User: The target is a heme-binding protein from Actinomycetes.

Target sequence: MKNAPPPPTLSAQAARRVVDAAFAEAERLGTHVVVWVLDPDGHDVAMVRMDRSPPEARQVARDRAWSAVAFGQPTTWWRSIVDDDPTHDAVTRGDRLSPVGGGVPLRIGGTVVGGLGVAGGTGDEDEGVADAGAAAVDGS

Starting minibinder: MTLEERLAAMTLDEIHQEMLARIDRYYELEAAGDDEDVPEALALLREAGQVAVGIVEKKKEDARAAQ

The predicted pose of the binder on its target:
Amino acid sequence: MKNAPPPPTLSAQAARRVVDAAFAEAERLGTHVVVWVLDPDGHDVAMVRMDRSPPEARQVARDRAWSAVAFGQPTTWWRSIVDDDPTHDAVTRGDRLSPVGGGVPLRIGGTVVGGLGVAGGTGDEDEGVADAGAAAVDGS
Amino acid sequence: MTLEERLAAMTLDEIHQEMLARIDRYYELEAAGDDEDVPEALALLREAGQVAVGIVEKKKEDARAAQ
Repeated sequence: MKNAPPPPTLSAQAARRVVDAAFAEAERLGTHVVVWVLDPDGHDVAMVRMDRSPPEARQVARDRAWSAVAFGQPTTWWRSIVDDDPTHDAVTRGDRLSPVGGGVPLRIGGTVVGGLGVAGGTGDEDEGVADAGAAAVDGS
Repeated sequence: MTLEERLAAMTLDEIHQEMLARIDRYYELEAAGDDEDVPEALALLREAGQVAVGIVEKKKEDARAAQ
């Protein structure tokens, strides 16, 4: 009996492309970040800490990757939903689910295969670095 | 019945309670800090993401009905 193909997963090679693309974009912007990739179960897959990144950026990057994989949405997506919604305080009462840019889901064929988190620059810089990394996940 | 189908039948207030229930449970698990709870914590947040979409869709529906 034929079965549907298994859903895509995040290979180590794809995670390396993601980290390398994010690193390259951070260099282009002149910012010093941590880049963190989690699989869909929240396990660490890849991380790079750029020289001179702020000490706290490791935890923030991992938290943004966690948020993105958990919700399946960029961390900035939450701003438009929670900022003016009665659930805002409940959702954001811990630091981990912050609506600040820098977290994006990694998708292959529409399926979330992981999460990418970036921290160390401004919110806009971290968002741009994360977008660049995520664009490399599919290898095209 | 899928969560999406259930949410579509709810009022906005009911959808907000679905969000709060999942988020409150998530923070209980996070405070406990037990690594064996990570799969449940992620499942709760994944469902919370679906509930958030339900909030957006219900707000759009309510806005159309008010015209």

Advisor: Every structure and binding outcome here is a computer prediction, not a measurement.

User: The first trial is M19F/I23L/D62L. In binder helix 2, Met19 lies against the target's Trp78, Thr87 and Val91, and Ile23 against Val91. Asp62, in helix 3, has no steady partner. Is this variant a weaker or stronger partner for the target?

Advisor: Apparently neither, by prediction, so the starting design remains the parent. Phe19 keeps the same neighbors and Leu23 adds target Ala90, but binder Glu30 loses its salt bridge to target Arg96. Gains and losses may cancel.

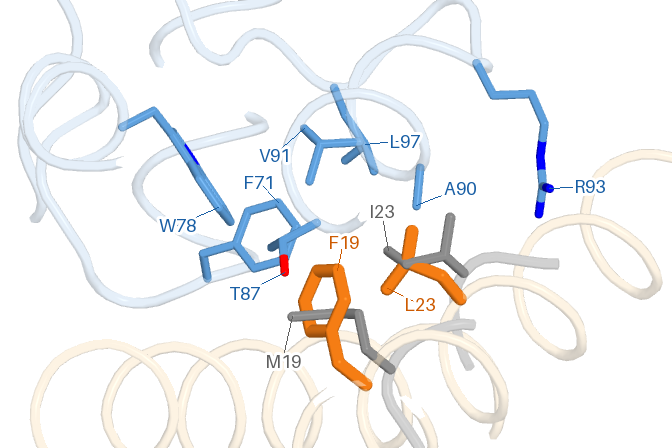
M19F and I23L near target Trp78, Thr87, Ala90 and Val91, with old side chains gray, new ones orange and target residues blue. Only one of the repeated predictions is pictured each time, with dashes for its possible hydrogen bonds; some don't hold up in repeat predictions, and the text doesn't count them.

User: Binder Gly49, in helix 3, only grazes target Phe71 and Trp77. Real talk, is G49V bad news for binding?

Advisor: Yes, predicted binding suffers, and the mutation is dropped. The variant has no reliable placement on the target. Perhaps this parent's arrangement leaves too little room for a branched side chain.

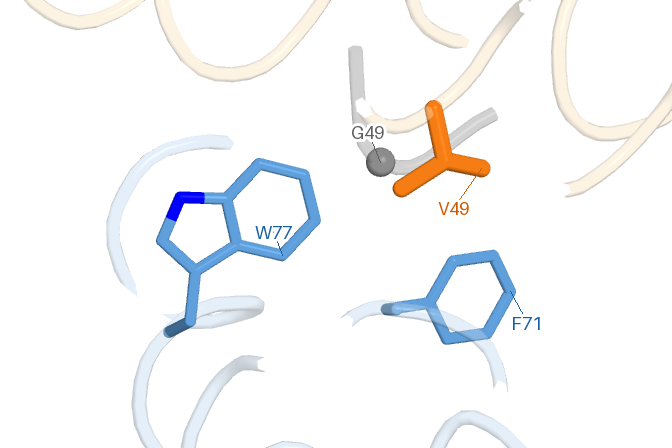
G49V beside target Phe71 and Trp77.

User: Binder His16, in helix 2, hydrogen-bonds to target Asp85 and touches Pro86 and Thr87. Does H16K do anything to binding at all?

Advisor: Not really, it's predicted to be neutral, so the parent stands. Lys16 forms a salt bridge with Asp85 while binder Lys59 loses its own, so one lysine seems to take over from another.

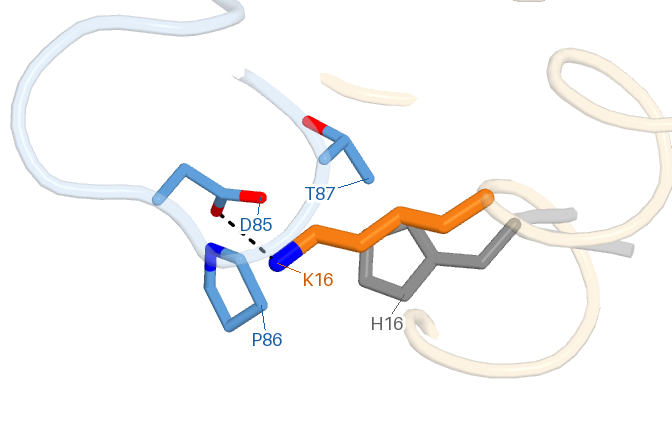
H16K with target Asp85, Pro86 and Thr87.

User: Binder Tyr26 hydrogen-bonds to target Trp66, Leu42 touches target Asp41, Trp66 and Ala70, and Arg46 shares a backbone hydrogen bond with Ala70. Is Y26H/L42D/R46S likely to make the binder stickier?

Advisor: No, it's predicted to be less sticky and is set aside. No dependable pose emerges. Asp42 would put a negative charge near target Asp41, a plausible problem, though no mutation is isolated.

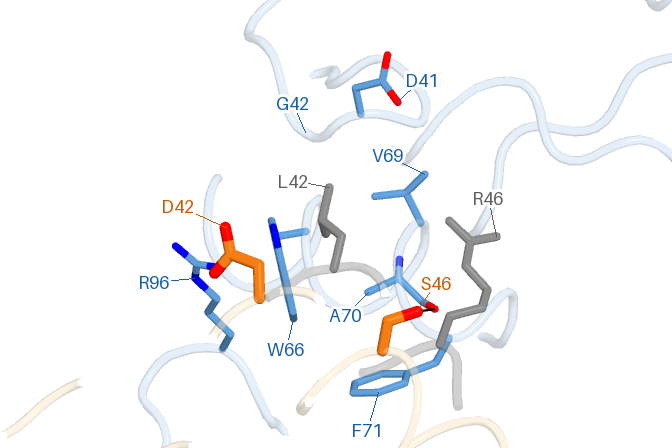
L42D and R46S near target Asp41, Trp66 and Ala70.

User: Binder Val56, in helix 3, rests against target Ile81. Is the V56T variant a weaker or stronger partner?

Advisor: Neither, the prediction suggests, and valine stays. Thr56 only brushes Ile81, so this contact appears to tolerate a more polar side chain of similar size.

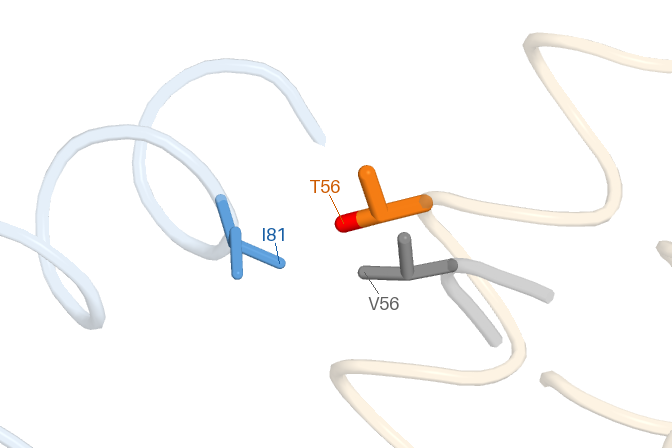
V56T next to target Ile81.

User: Binder Tyr27 hydrogen-bonds to the target backbone at Val91 and Gly94, Glu30 pairs with target Arg96, and Leu42 meets target Asp41, Trp66 and Ala70. Is Y27L/E30D/L42R bad news for binding?

Advisor: Yes, computed binding suffers, and the parent stays. The pose is uncertain. Leucine lacks tyrosine's hydroxyl, aspartate has less reach than glutamate, and arginine brings charge to a largely nonpolar spot. Any of these could contribute.

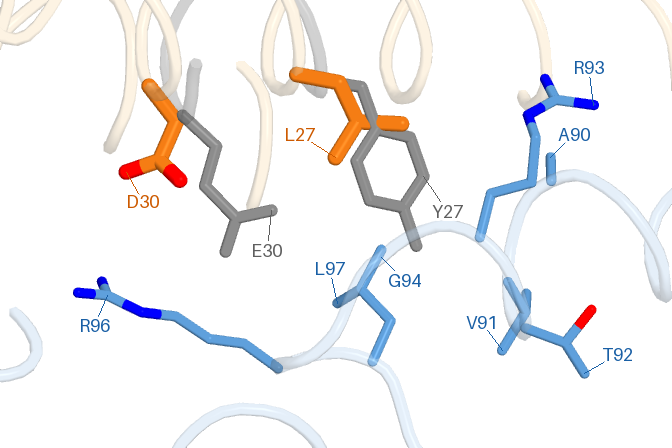
Y27L and E30D near target Val91, Gly94 and Arg96.

User: Binder Ile23 touches target Val91, Tyr27 lies along target Arg93, Gly94 and Leu97, and Ala52 nestles among target Trp77, Trp78 and Ile81. Does I23D/Y27L/A52L do anything to binding?

Advisor: Yes, it weakens predicted binding and isn't kept. Without a trustworthy pose, a buried charge at 23, the missing ring at 27 and crowding at 52 are only possible explanations.

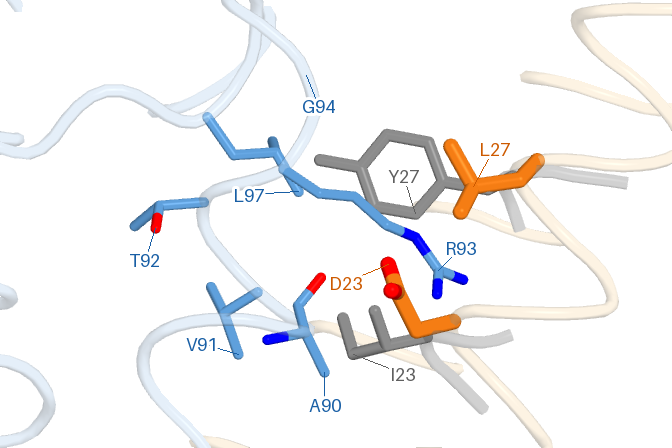
Y27L and I23D laid onto the parent's pose, near target Val91, Arg93 and Leu97.

User: Binder Met19 touches target Trp78, Thr87 and Val91, Tyr27 hydrogen-bonds to the target backbone, and Lys59 pairs with target Asp85. Is M19V/Y27R/K59T likely to make the binder stickier?

Advisor: No, it's expected to be less sticky, so the parent is unchanged. The variant can't be placed reliably. It gives up a long nonpolar side chain, an aromatic ring and a salt-bridging lysine together, so the cause stays open.

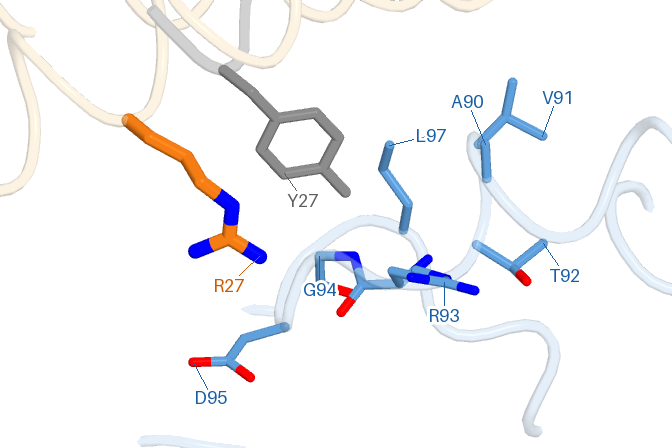
Y27R near target Val91, Arg93, Gly94 and Leu97.

User: Binder Tyr26, in helix 2, hydrogen-bonds to target Trp66 and leans on Leu97. Is the Y26I variant a weaker or stronger partner?

Advisor: Far stronger, by prediction, and it becomes the parent. Ile26 sits against Trp66 and the pose shifts. Binder His16 leaves target Asp85 and Pro86 for Trp78 and Val82, while binder Met19 gains target Phe71. The smaller nonpolar side chain may let the helix settle onto this hydrophobic surface, outweighing the lost hydrogen bonds.

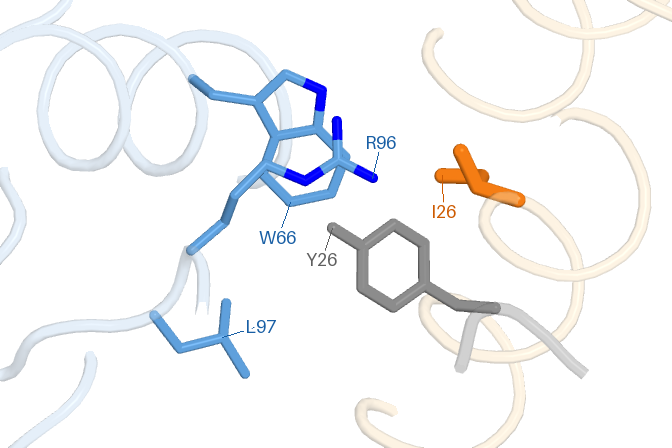
Y26I with target Trp66, Arg96 and Leu97.

User: Binder Leu12, early in helix 2, just skims target Ile81. Is L12W bad news for binding?

Advisor: Yes, predicted binding suffers badly, and leucine stays. Trp12 does rest on Ile81, but the binder moves, and its His16 trades target Trp78 and Val82 for Leu97. The bulky ring may win a local contact at the expense of the overall fit.

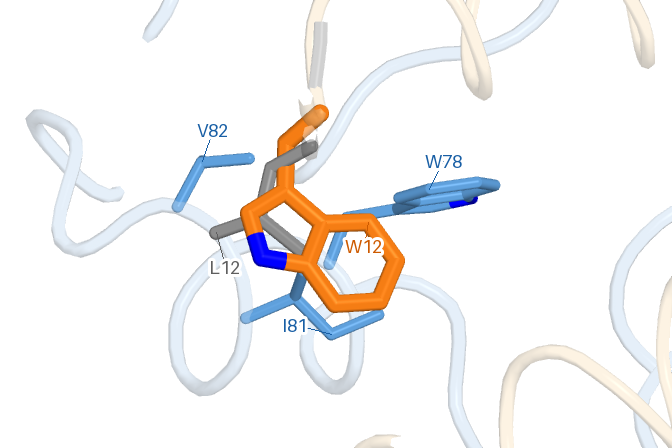
L12W near target Trp78, Ile81 and Val82, with the parent laid onto the variant's pose.

User: Binder Leu20 now touches target Trp78 and Arg93. Binder Arg46 hydrogen-bonds to the target backbone at Pro40, Val69 and Ala70 and lies against Phe71, Gly72 and Val112. Binder Glu57 has no lasting contact. Does L20E/R46Q/E57K do anything to binding?

Advisor: Yes, it weakens computed binding and is discarded. In a shifted pose, Glu20 hydrogen-bonds to the target backbone but sits near target Asp95, where like charges may repel. Gln46 keeps the bonds to Pro40 and Val69 yet covers less surface, and Lys57 finds no partner. The changes at 20 and 46 are both plausible causes.

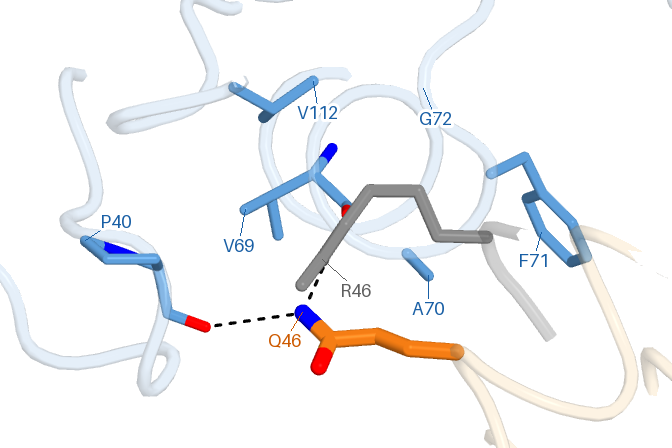
R46Q among target Pro40, Val69, Ala70 and Val112.

User: Binder His16 lies on target Trp78 and Val82, Leu20 on target Trp78 and Arg93, and Gly49 grazes target Phe71, Gln73 and Trp77. Is H16R/L20E/G49E likely to make the binder stickier?

Advisor: No, it's predicted to be far less sticky, and the parent holds. No credible pose appears. Three new charges beside a mostly hydrophobic surface could be costly to bury, but this trial can't separate them.

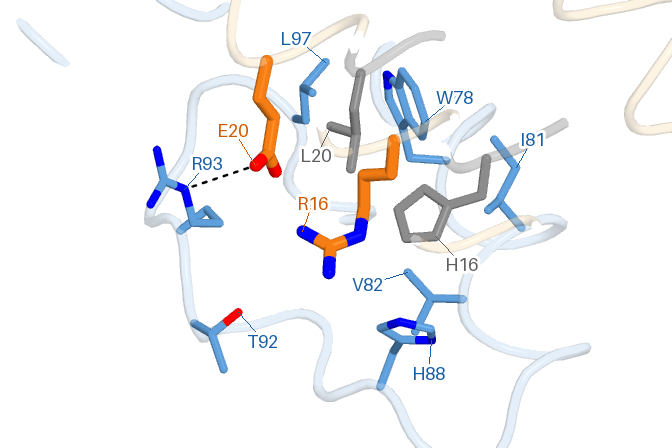
H16R and L20E near target Trp78, Val82 and Arg93.

User: Take H16R alone, replacing the histidine against target Trp78 and Val82. Is that variant a weaker or stronger partner?

Advisor: Much weaker, the prediction says, so it's dropped. The placement is again unreliable, and arginine's broad charged tip may fit poorly here. This mutation alone is enough for a large loss, so the previous trial says little about its glutamates.

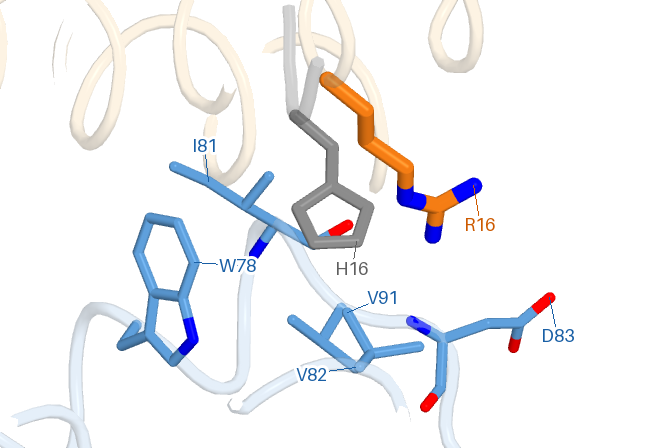
H16R laid onto the parent's pose, near target Trp78, Ile81 and Val82.

User: Binder Met19 meets target Phe71, Trp77 and Trp78, while binder Ile26 and Leu42 both touch target Trp66. Real talk, is M19R/I26V/L42W bad news?

Advisor: Yes, modelled binding falls sharply, and none of it is kept. With no convincing pose, the possible causes include charge among aromatic rings at 19, shorter reach at 26 and excess bulk at 42.

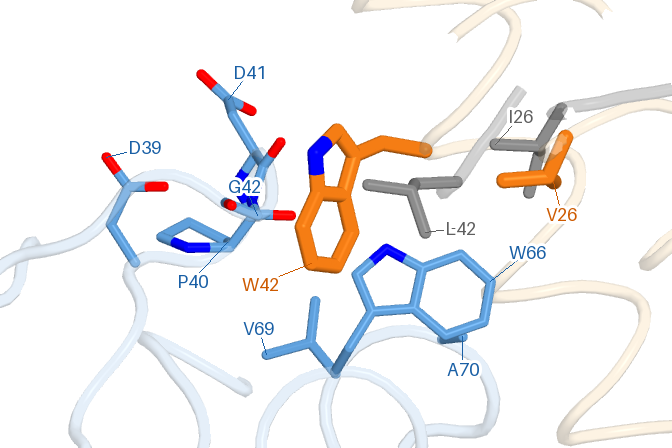
L42W and I26V laid onto the parent's pose, near target Asp41, Trp66 and Ala70.

User: Binder Ile26 rests on target Trp66. Does I26W do anything to binding at all?

Advisor: Yes, it greatly weakens predicted binding, so isoleucine stays. The pose is uncertain. Both tyrosine and tryptophan fare much worse than isoleucine here, suggesting that a large ring keeps the helix from seating well.

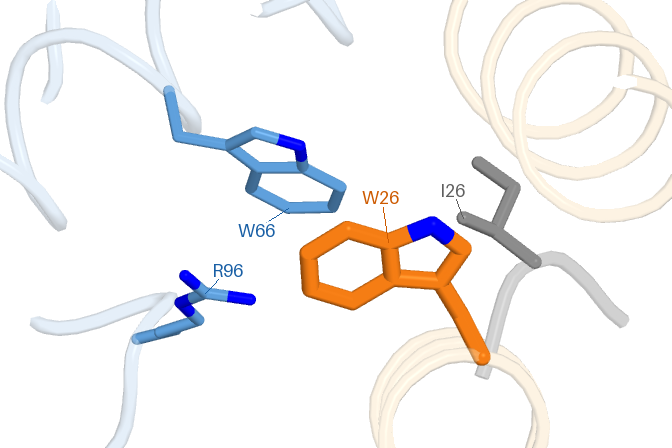
I26W beside target Trp66 and Arg96.

User: Binder Leu12 skims target Ile81, Arg46 hydrogen-bonds to the target backbone at Pro40, Val69 and Ala70, and Ala52 touches target Trp77. Is L12V/R46W/A52I likely to make the binder stickier?

Advisor: No, it's computed to be less sticky, and the parent remains. The pose shifts, with Val12 on target Ile81 and Ile52 on target Phe71 and Trp78. Trp46 touches Pro40 and Val69 without arginine's hydrogen bonds, and binder Met19 leaves target Trp77 and Trp78. Those losses may outweigh the new contacts, though no single mutation can be blamed.

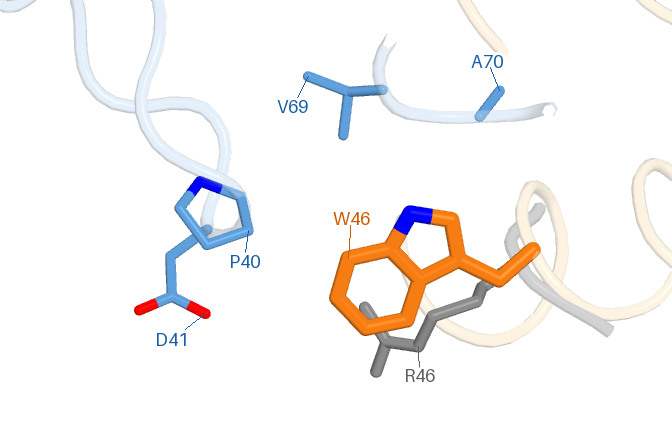
R46W near target Pro40, Val69 and Ala70, with the parent laid onto the variant's pose.

User: G49V comes up again, now alongside Ile26. Binder Gly49 makes only glancing contact with target Phe71, Gln73 and Trp77. Is this variant a weaker or stronger partner?

Advisor: Far stronger, by prediction, and it becomes the parent. Val49 nestles against Phe71 and Trp77, although binder Met19 loses those contacts and Ile26 eases off target Trp66. The same mutation lowers predicted binding in the starting design, so its effect depends on Y26I. The shifted pose probably leaves a space that valine can fill.

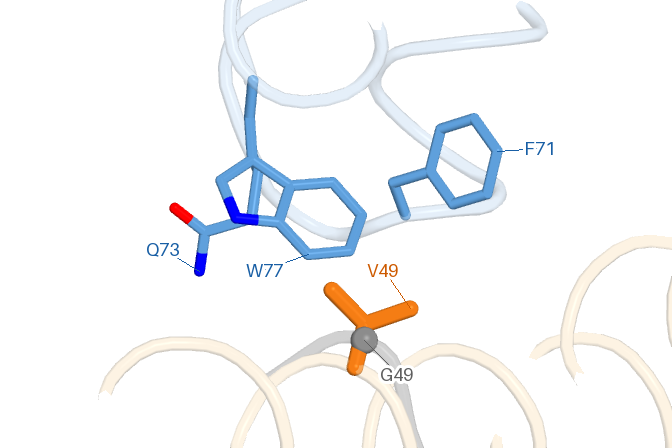
G49V with target Phe71, Gln73 and Trp77.

User: Binder His16 now touches target Trp78, Ile81 and Val82, and Ile23 meets target Trp66, Phe71 and Leu97. Asp37, in binder helix 3, has no steady partner. Is H16K/I23V/D37N bad news for binding?

Advisor: No, good news: predicted binding rises, and all three are kept. Lys16 and Val23 retain the same neighbors, Asn37 remains unpaired, and binder Leu45 gains target Phe71. The smaller valine might allow a closer fit, but the contacts don't clearly explain the gain or single out a mutation.

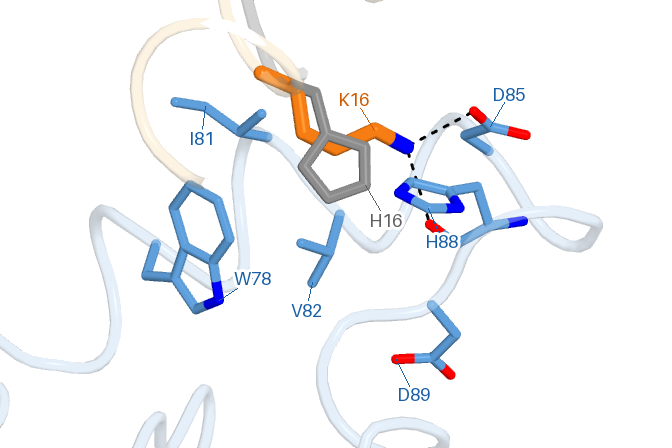
H16K near target Trp78, Ile81 and Val82.

User: Which design comes out best overall?

Advisor: The H16K/I23V/Y26I/D37N/G49V variant, which has a confidently modelled interface and is predicted to bind far better than the start.

Final minibinder: MTLEERLAAMTLDEIKQEMLARVDRIYELEAAGDDENVPEALALLREAVQVAVGIVEKKKEDARAAQ

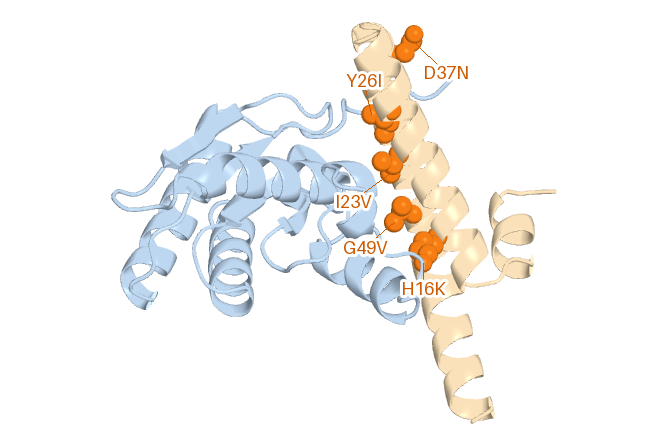
The whole final complex, with the target pale blue, the binder pale orange and side chains that differ from the start as orange spheres.

User: What does this target want from a binder?

Advisor: The predictions favor compact nonpolar side chains against the target's aromatic surface. The clearest cases are binder Ile26 on target Trp66 and, once Ile26 is present, binder Val49 on target Phe71 and Trp77. Binder Leu20, Val23, Leu42, Leu45, Val53 and Val56 extend that face. At binder position 16, histidine or lysine can lie along target Trp78, Ile81 and Val82.

Around this core, the favored design pairs binder Asp24 and Glu30 with target Arg93 and Arg96. Binder Tyr27 hydrogen-bonds to target Asp95, and binder Arg46 to the target backbone at Pro40 and Val69. None of these binder residues is mutated alone, so their individual worth is uncertain.

The predictions disfavor large rings at binder position 26, tryptophan at 12 and arginine at 16. More tentatively, since the evidence comes from combined mutations, they argue against charges at 19, 20, 23 and 42 and against replacing Tyr27 or Arg46.